# A minibinder against a MerR-type helix-turn-helix protein

The starting design is a 63-residue minibinder that lies along a strand of its target, an HTH merR-type domain-containing protein from Chromatiaceae. All structures and binding effects described here are computed, not measured.

Target sequence: MQALQLRERAGCAEAERKAWERVGVLVAMRPAAGTGVHAQYDDANLVAALIAMEMKRMGVTASRYAAAFSALHTWLRARSSLDWPRYRVFMAPGRTEFQRSGEPTATALAGFSLDLKPLCARLFGDKRPEPLQRALPLPLGAVR

Starting design: MLEIDRVRPVREGGRPYREVIVRLPDGDSSAGLVFLARDEADLLRQLAEVRAETPDRPIRFRR

In silico complex, binder last:
Amino acid sequence: MQALQLRERAGCAEAERKAWERVGVLVAMRPAAGTGVHAQYDDANLVAALIAMEMKRMGVTASRYAAAFSALHTWLRARSSLDWPRYRVFMAPGRTEFQRSGEPTATALAGFSLDLKPLCARLFGDKRPEPLQRALPLPLGAVR
Amino acid sequence: MLEIDRVRPVREGGRPYREVIVRLPDGDSSAGLVFLARDEADLLRQLAEVRAETPDRPIRFRR
Repeated sequence: MQALQLRERAGCAEAERKAWERVGVLVAMRPAAGTGVHAQYDDANLVAALIAMEMKRMGVTASRYAAAFSALHTWLRARSSLDWPRYRVFMAPGRTEFQRSGEPTATALAGFSLDLKPLCARLFGDKRPEPLQRALPLPLGAVR
Repeated sequence: MLEIDRVRPVREGGRPYREVIVRLPDGDSSAGLVFLARDEADLLRQLAEVRAETPDRPIRFRR
């Protein structure tokens, strides 16, 4: 998705998008390039932006979690977005862990915690995400 | 304003702690700050470490 779509879906300002990209909360899949080429973001970036918005609502500085967001990006892309709602994420400045929702916490963790299921439901309208084979610019007629 | 949502006793390294979950009270948030705290002072210290701003009205236990 382009930067404007990301901002509209995450509910963030352009200044926030830029700041988050500078510190590694967001990582463009294709950076902006001169003539008419806009930055492209994937669904993992949208998840990261929504987590950063929740941090902002709680007064938590997302830039303290840059390494944790890097691990988040890696973890999200290592699996299908259909799996994401099954997990809860724990983030600390130097550490990120993922646990299946509904399982007892194996270790007490200090940090920011978020269940991915409600977040994914907000993003995808409780629908299956569109197939990844269509992740590069969506064809005309794709549902938003 | 952040509120304490849950307090659960746990043991870590043979010592007793309280697992404290702090959330926004606006209902639908799955987001929370999780602390492994020995006491209230330890909780407030850990909370201050993760927030960008000094909390207005510190977190209070309900009741």

The binder's third strand pairs with the target through backbone hydrogen bonds, from G32 to target S113 and from V34 to target G111. Binder L2, L24 and L33 gather around target M58. The loop before the third strand reaches target E54, R57 and D115, while the binder's helix meets target G59 and R64.

Each design is compared with the parent sequence, the best one so far. Residues belong to the binder unless marked as the target's.

## E19I+D26E

E19, on the second strand, grazes target A108, and loop residue D26 forms a salt bridge with target R57. Predicted binding is about the same with both mutations, so the parent sequence stays. I19 brushes target T105, and E26 has no lasting contact. The salt bridge seems dispensable, unless the two changes offset each other.

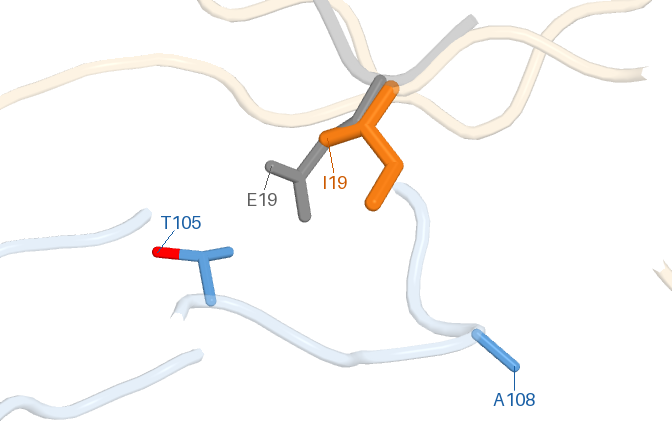
E19I near target T105 and A108, with the old side chain gray, the new one orange and target residues blue. Here and below, any dashes link polar atoms that lie close in one sampled model; the text goes by what most predictions agree on, which may be fewer bonds.

## L33F

On the third strand, L33 rests against target M58, V60 and F112. The design is superior by the score and becomes the parent sequence. F33 keeps these neighbors and adds target G111, probably because the ring fills the hydrophobic site more fully. Elsewhere, E19 gains a hydrogen bond to target T105, V34 meets target S113, and L36 moves from target A108 to T105. The helix loses hydrogen bonds to target M58 and R64.

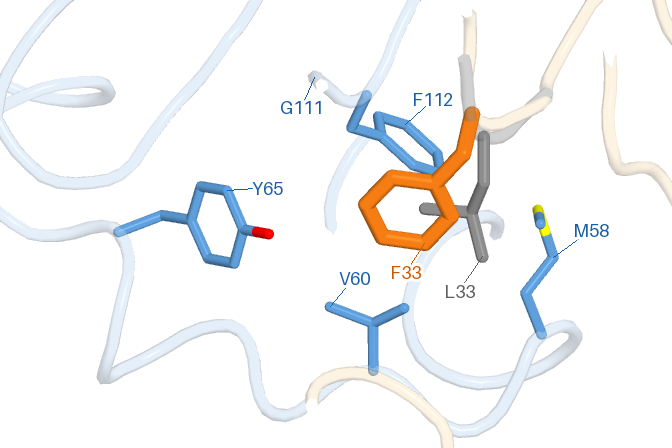
L33F among target M58, V60, Y65, G111 and F112.

## L36K

Further along that strand, L36 lies against target T105. Lysine is predicted to be harmless, but offers no gain and is not kept. It hydrogen-bonds to the backbone of target T105, apparently an even trade for the leucine's packing.

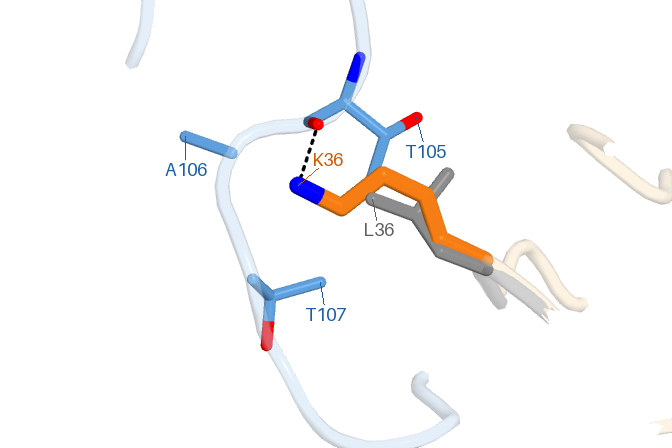
L36K beside target T105, A106 and T107.

## R57E

Binder R57, in a loop, hydrogen-bonds to the backbone of target R57 and leans on target M58. Reversing its charge is predicted to be harmful, and arginine stays. E57 makes no persistent contact, and among other shifts E19 loses its bond to target T105. Glutamate is shorter and cannot donate a hydrogen bond to a backbone carbonyl, which may explain the decline.

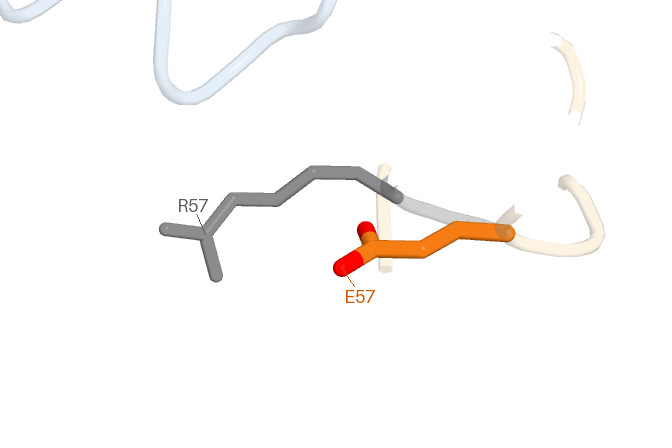
R57E, with the old binder laid onto the new pose.

## E49G

Helix residue E49 only skims target A110. Glycine leaves predicted binding essentially unchanged and is not adopted. G49 has no stable contact, suggesting that the glutamate side chain contributes little here.

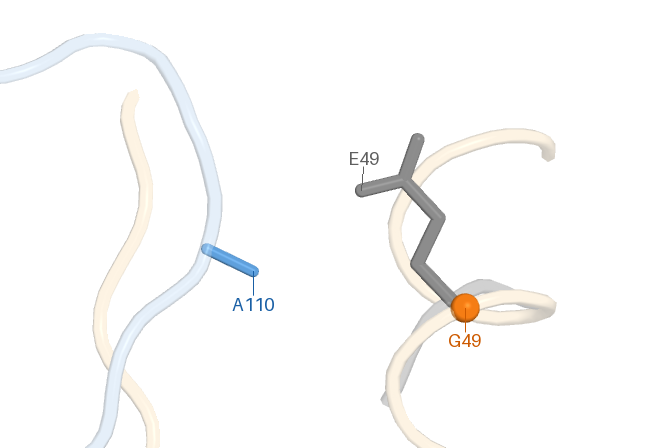
E49G near target A110.

## A31F

A31 sits just before the third strand, tucked against target E54 and F112. This design is inferior by the score and is set aside. The complex cannot be modelled reliably, so the new contacts are unknown. A plausible cause is that the ring is too large for the space alanine occupies.

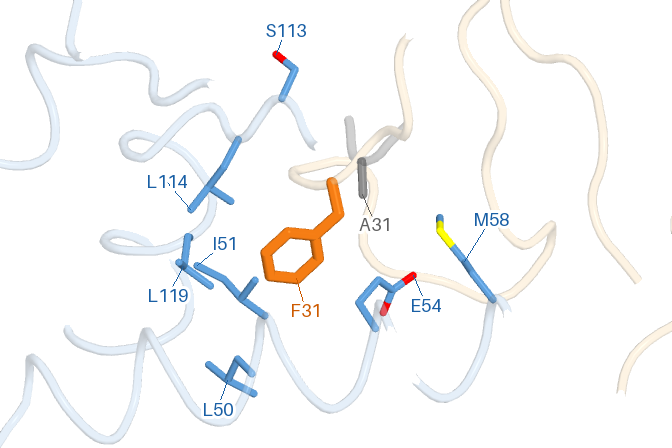
A31F with surrounding target residues, including I51, E54, M58 and L114.

## Y17R+E49V+T54A

Y17, on the second strand, has no regular target partner. E49 grazes target A110, and loop residue T54 lightly meets target M58, G59 and V60. Together the mutations are predicted to be helpful, and all enter the parent sequence. The new residues touch as little as the old ones, but L36 now contacts target A108 and forms a backbone hydrogen bond with it. Longer strand pairing may account for the gain, though no single mutation can be credited.

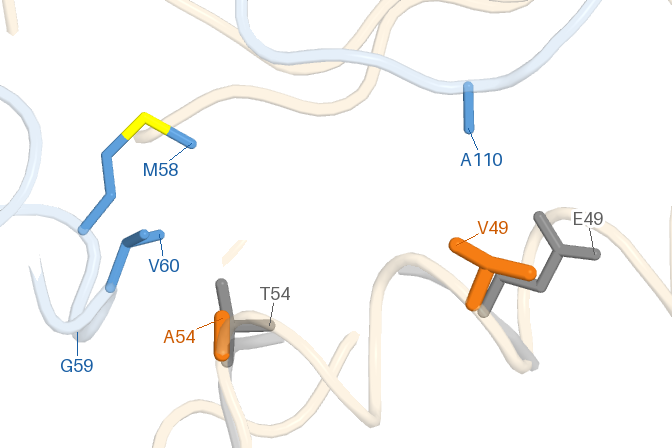
T54A and E49V with target M58, G59, V60 and A110.

## R23F+D26M+V34A

R23, on the second strand, brushes target M58, and D26 now just reaches target R57. V34 lies against target T105 and S113 while its backbone pairs with target G111. Predicted binding is weaker, so the parent sequence stands. F23 and M26 find no lasting partners. A34 keeps the backbone bond and target T105 but loses target S113. Reduced strand packing and unused hydrophobic side chains are both possible costs.

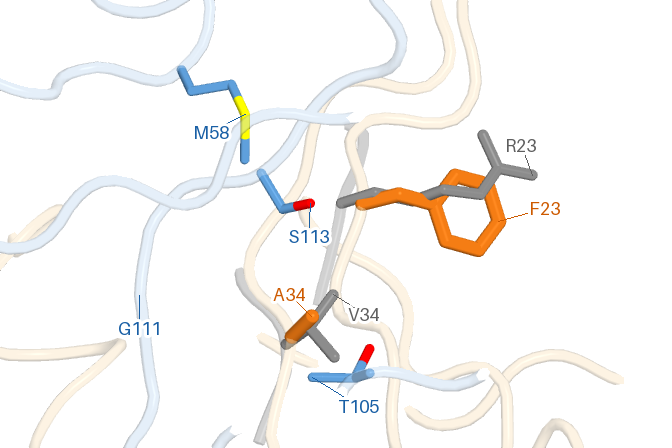
V34A and R23F with target M58, T105, G111 and S113.

## L2R+E19A+Q46R

L2, on the first strand, touches target M58. E19 hydrogen-bonds to target T105, and helix residue Q46 to the backbone of target A108 and A110. By the score the combination is far inferior, and it is dropped. No dependable placement of the binder emerges. A charge beside target M58 or the loss of those hydrogen bonds could be responsible, but the effects cannot be separated.

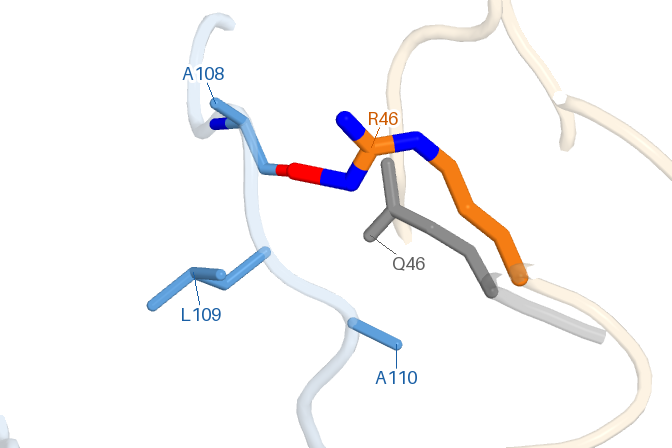
Q46R beside target A108, L109 and A110.

## G27Y

G27, in the loop before the third strand, makes only glancing contact with target R57. With tyrosine, predicted binding is stronger, and the mutation is carried forward. Y27 lies against target E54 and R57 and hydrogen-bonds to both. Tyrosine likely suits these long charged side chains because its ring covers their carbon stems while it also offers a polar hydroxyl. Nearby, S29 bonds to target E54, D28 no longer sits near that like charge, and A31 trades target L114 for F112.

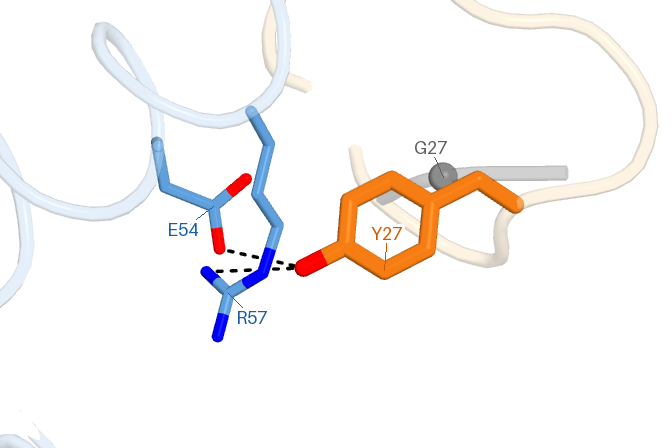
G27Y with target E54 and R57.

## E12H+D28N

E12, on the first strand, skims target A106 and A108, while loop residue D28 has no consistent contact. The pair is superior by the score and joins the parent sequence. H12 settles against target A106, and N28 remains unengaged. The gain could come from the new packing or from removing negative charge, and neither mutation is tested alone.

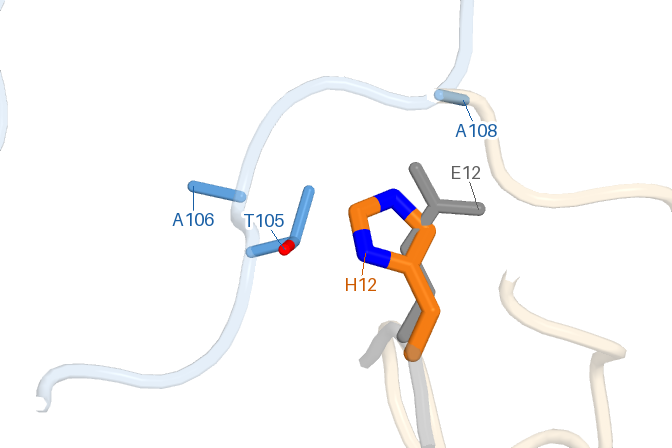
E12H near target T105, A106 and A108.

## V22I

V22, on the second strand, is at the fringe of target M58. Isoleucine is predicted to be neutral, and valine is retained. I22 reaches the methionine no better, so the extra carbon seems to add little. V34 loses contact with target F90 without evident cost.

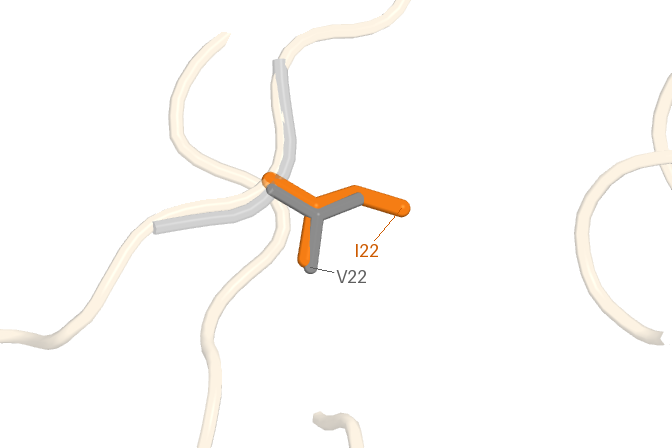
V22I in the binder.

## R62K

R62, near the binder's C terminus, has no sustained contact with the target. The design is level by the score, leaving the parent sequence unchanged. K62 is equally uninvolved, as might be expected when the charge is conserved away from the interface.

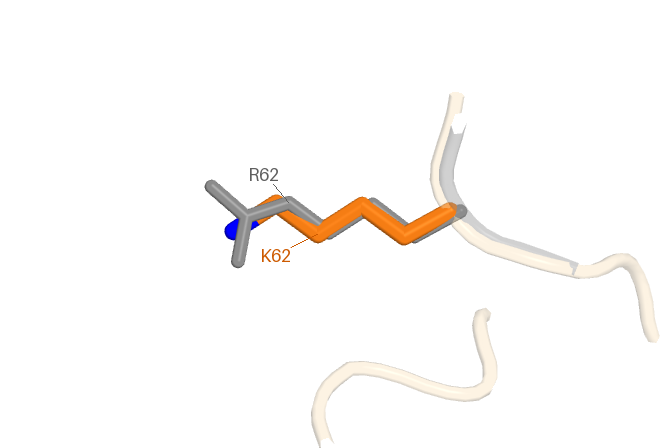
R62K in the binder.

## A54E

A54 lightly touches target M58, G59 and V60. Predicted binding is much weaker with glutamate, which is rejected. The new residue presses against target G59 and V60 and bonds to the latter's backbone, and binder R57 gains a bond to target M58. However, L2 leaves target M58, and L36 and Q46 lose their hydrogen bonds to target A108. Fitting a longer, charged side chain here probably displaces the binder, so local gains cost contacts elsewhere.

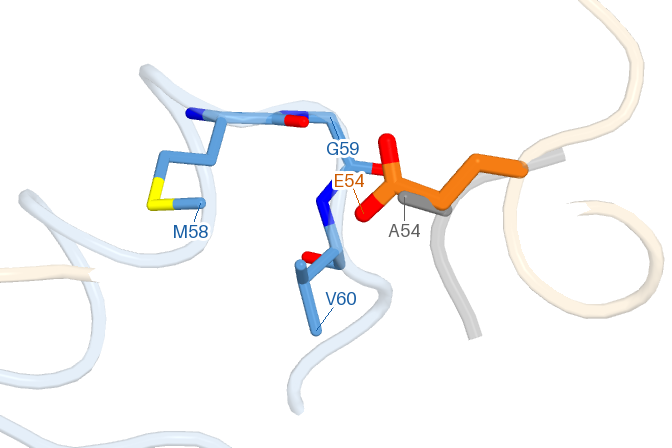
A54E beside target M58, G59 and V60.

## F33W

F33 nestles among target M58, V60, G111 and F112. Tryptophan is predicted to be harmful, so phenylalanine remains. W33 keeps the other neighbors but loses target M58, while A31 parts from target F112 and E53 from target Y65. The site appears to have a preferred size: phenylalanine fills it better than leucine, and tryptophan exceeds it.

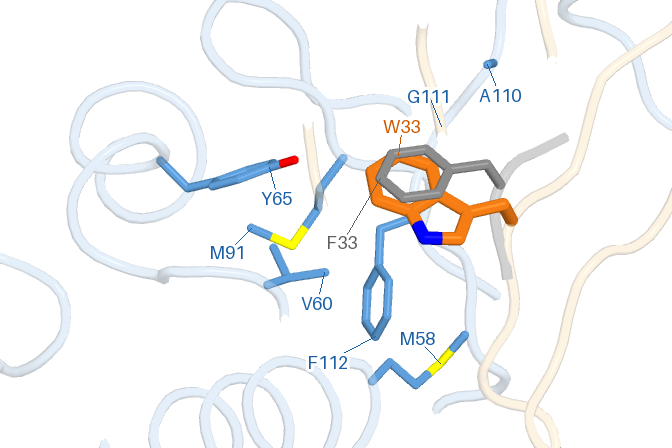
F33W among target residues including M58, V60, Y65 and F112.

## A31G+E53L

A31 contacts target E54 and F112. Helix residue E53 forms a salt bridge with target R64, hydrogen-bonds to target Y65, and rests on target Y65 and P93. The design is far inferior by the score and is discarded. G31 only grazes target S113 and L114, and L53 retains just target P93. New backbone bonds from S30 and A52 evidently do not compensate. Leucine cannot make glutamate's polar interactions, and glycine removes packing and adds flexibility, so either may contribute.

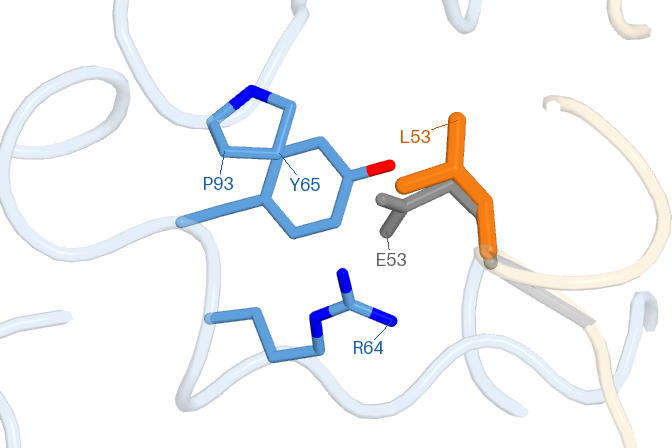
E53L with target R64, Y65 and P93.

## S29P+R57H

Loop residue S29 hydrogen-bonds to target E54, while binder R57 engages target M58 and the backbone of target R57. These mutations are predicted to be very harmful, and neither is kept. H57 preserves the arginine's contacts, but P29 makes none that last. The neighboring loop rearranges, with A31 leaving target E54, and L2 loses target M58. This points toward proline, which lacks a hydroxyl and restricts the backbone, although a cost from histidine cannot be excluded.

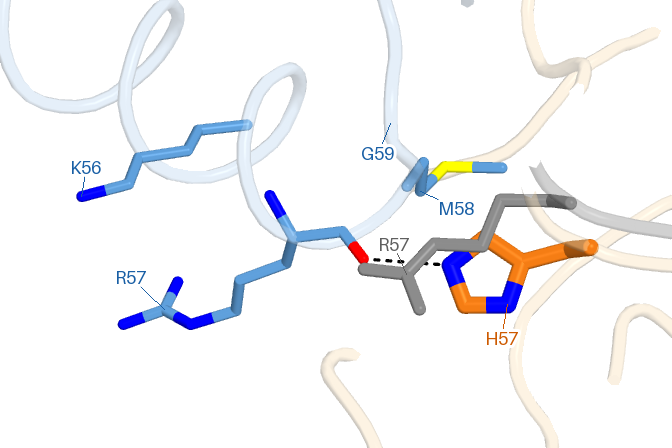
Binder R57H near target K56, R57, M58 and G59.

## L2Y+L24Y+F33I

L2, L24 and F33 all touch target M58. Loop residue L24 also meets target R57, and F33 meets target V60, G111 and F112. Predicted binding is far weaker, and the parent sequence holds. The binder's position is too uncertain to assign contacts. Bulkier tyrosines and a smaller, branched isoleucine plausibly spoil the fit around the methionine.

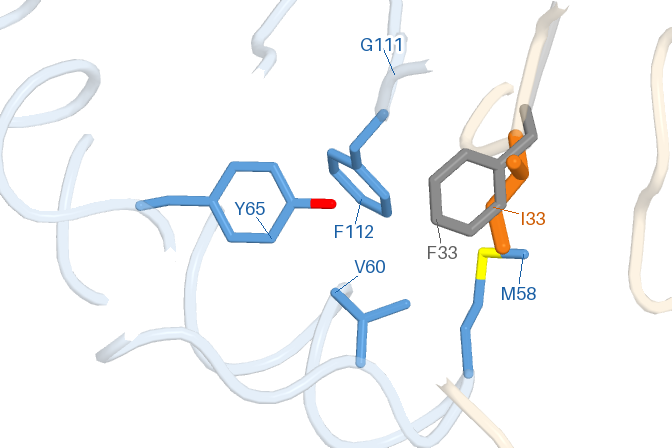
F33I among target M58, V60, Y65, G111 and F112.

## F33K+L36M+R57P

F33 occupies the hydrophobic site, L36 lies along target T105, T107 and A108, and binder R57 contacts target R57 and M58. The score rates this design far inferior, and it is not carried forward. The binder shifts. K33 still touches target M58 and V60 and bonds to the methionine's backbone, but loses target G111 and F112. M36 contacts target T107, A108 and L109 without the backbone pairing, P57 is disengaged, and Q46 loses its bonds to target A108 and A110. A charge in a nonpolar site and proline's inability to donate a hydrogen bond are likely contributors.

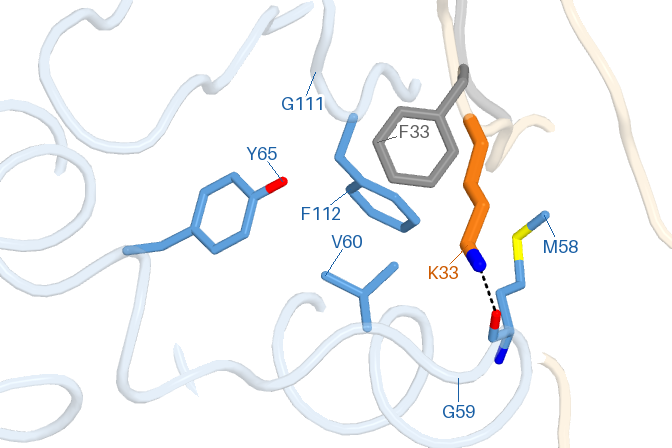
F33K among target residues including M58, G59, V60 and F112.

## The final design

The best design carries E12H+Y17R+G27Y+D28N+L33F+E49V+T54A. It is far superior to the starting design by the score, and its interface is predicted with confidence.

Final sequence: MLEIDRVRPVRHGGRPRREVIVRLPDYNSSAGFVFLARDEADLLRQLAVVRAEAPDRPIRFRR

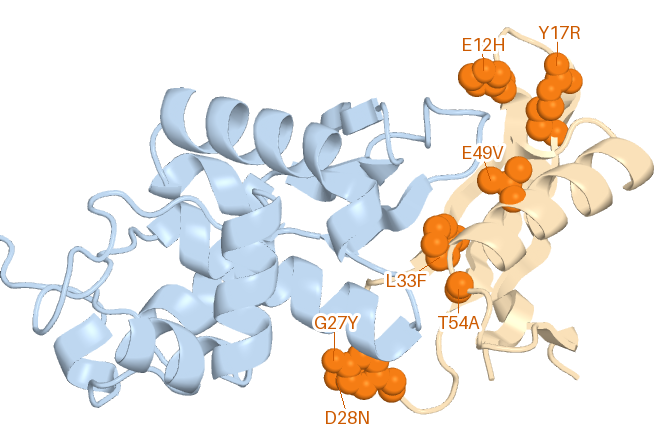
The final complex, with the target pale blue, the binder pale orange and side chains that differ from the start as orange spheres.

## What this target wants from a binder

The predictions favor a strand that pairs through binder positions 32, 34 and 36 with target S113, G111 and A108. They favor phenylalanine at 33, against target M58, V60 and F112, and tyrosine at 27, against target E54 and R57. Single mutations support both choices, as well as alanine over phenylalanine at 31, alanine over glutamate at 54, and arginine over glutamate at 57.

Combined mutations suggest, less certainly, keeping the leucines at 2 and 24 around target M58, valine at 34 and histidine at 12. The same holds for the polar side chains of S29, Q46 and E53, which reach target E54, the target backbone at A108 and A110, and target R64 and Y65, respectively. Positions 22, 49 and 62 tolerate the changes tried.

The predictions disfavor bulk at 31, tryptophan at 33 and glutamate at 54 or 57, and probably also proline at 29 and charge within the hydrophobic cluster around target M58.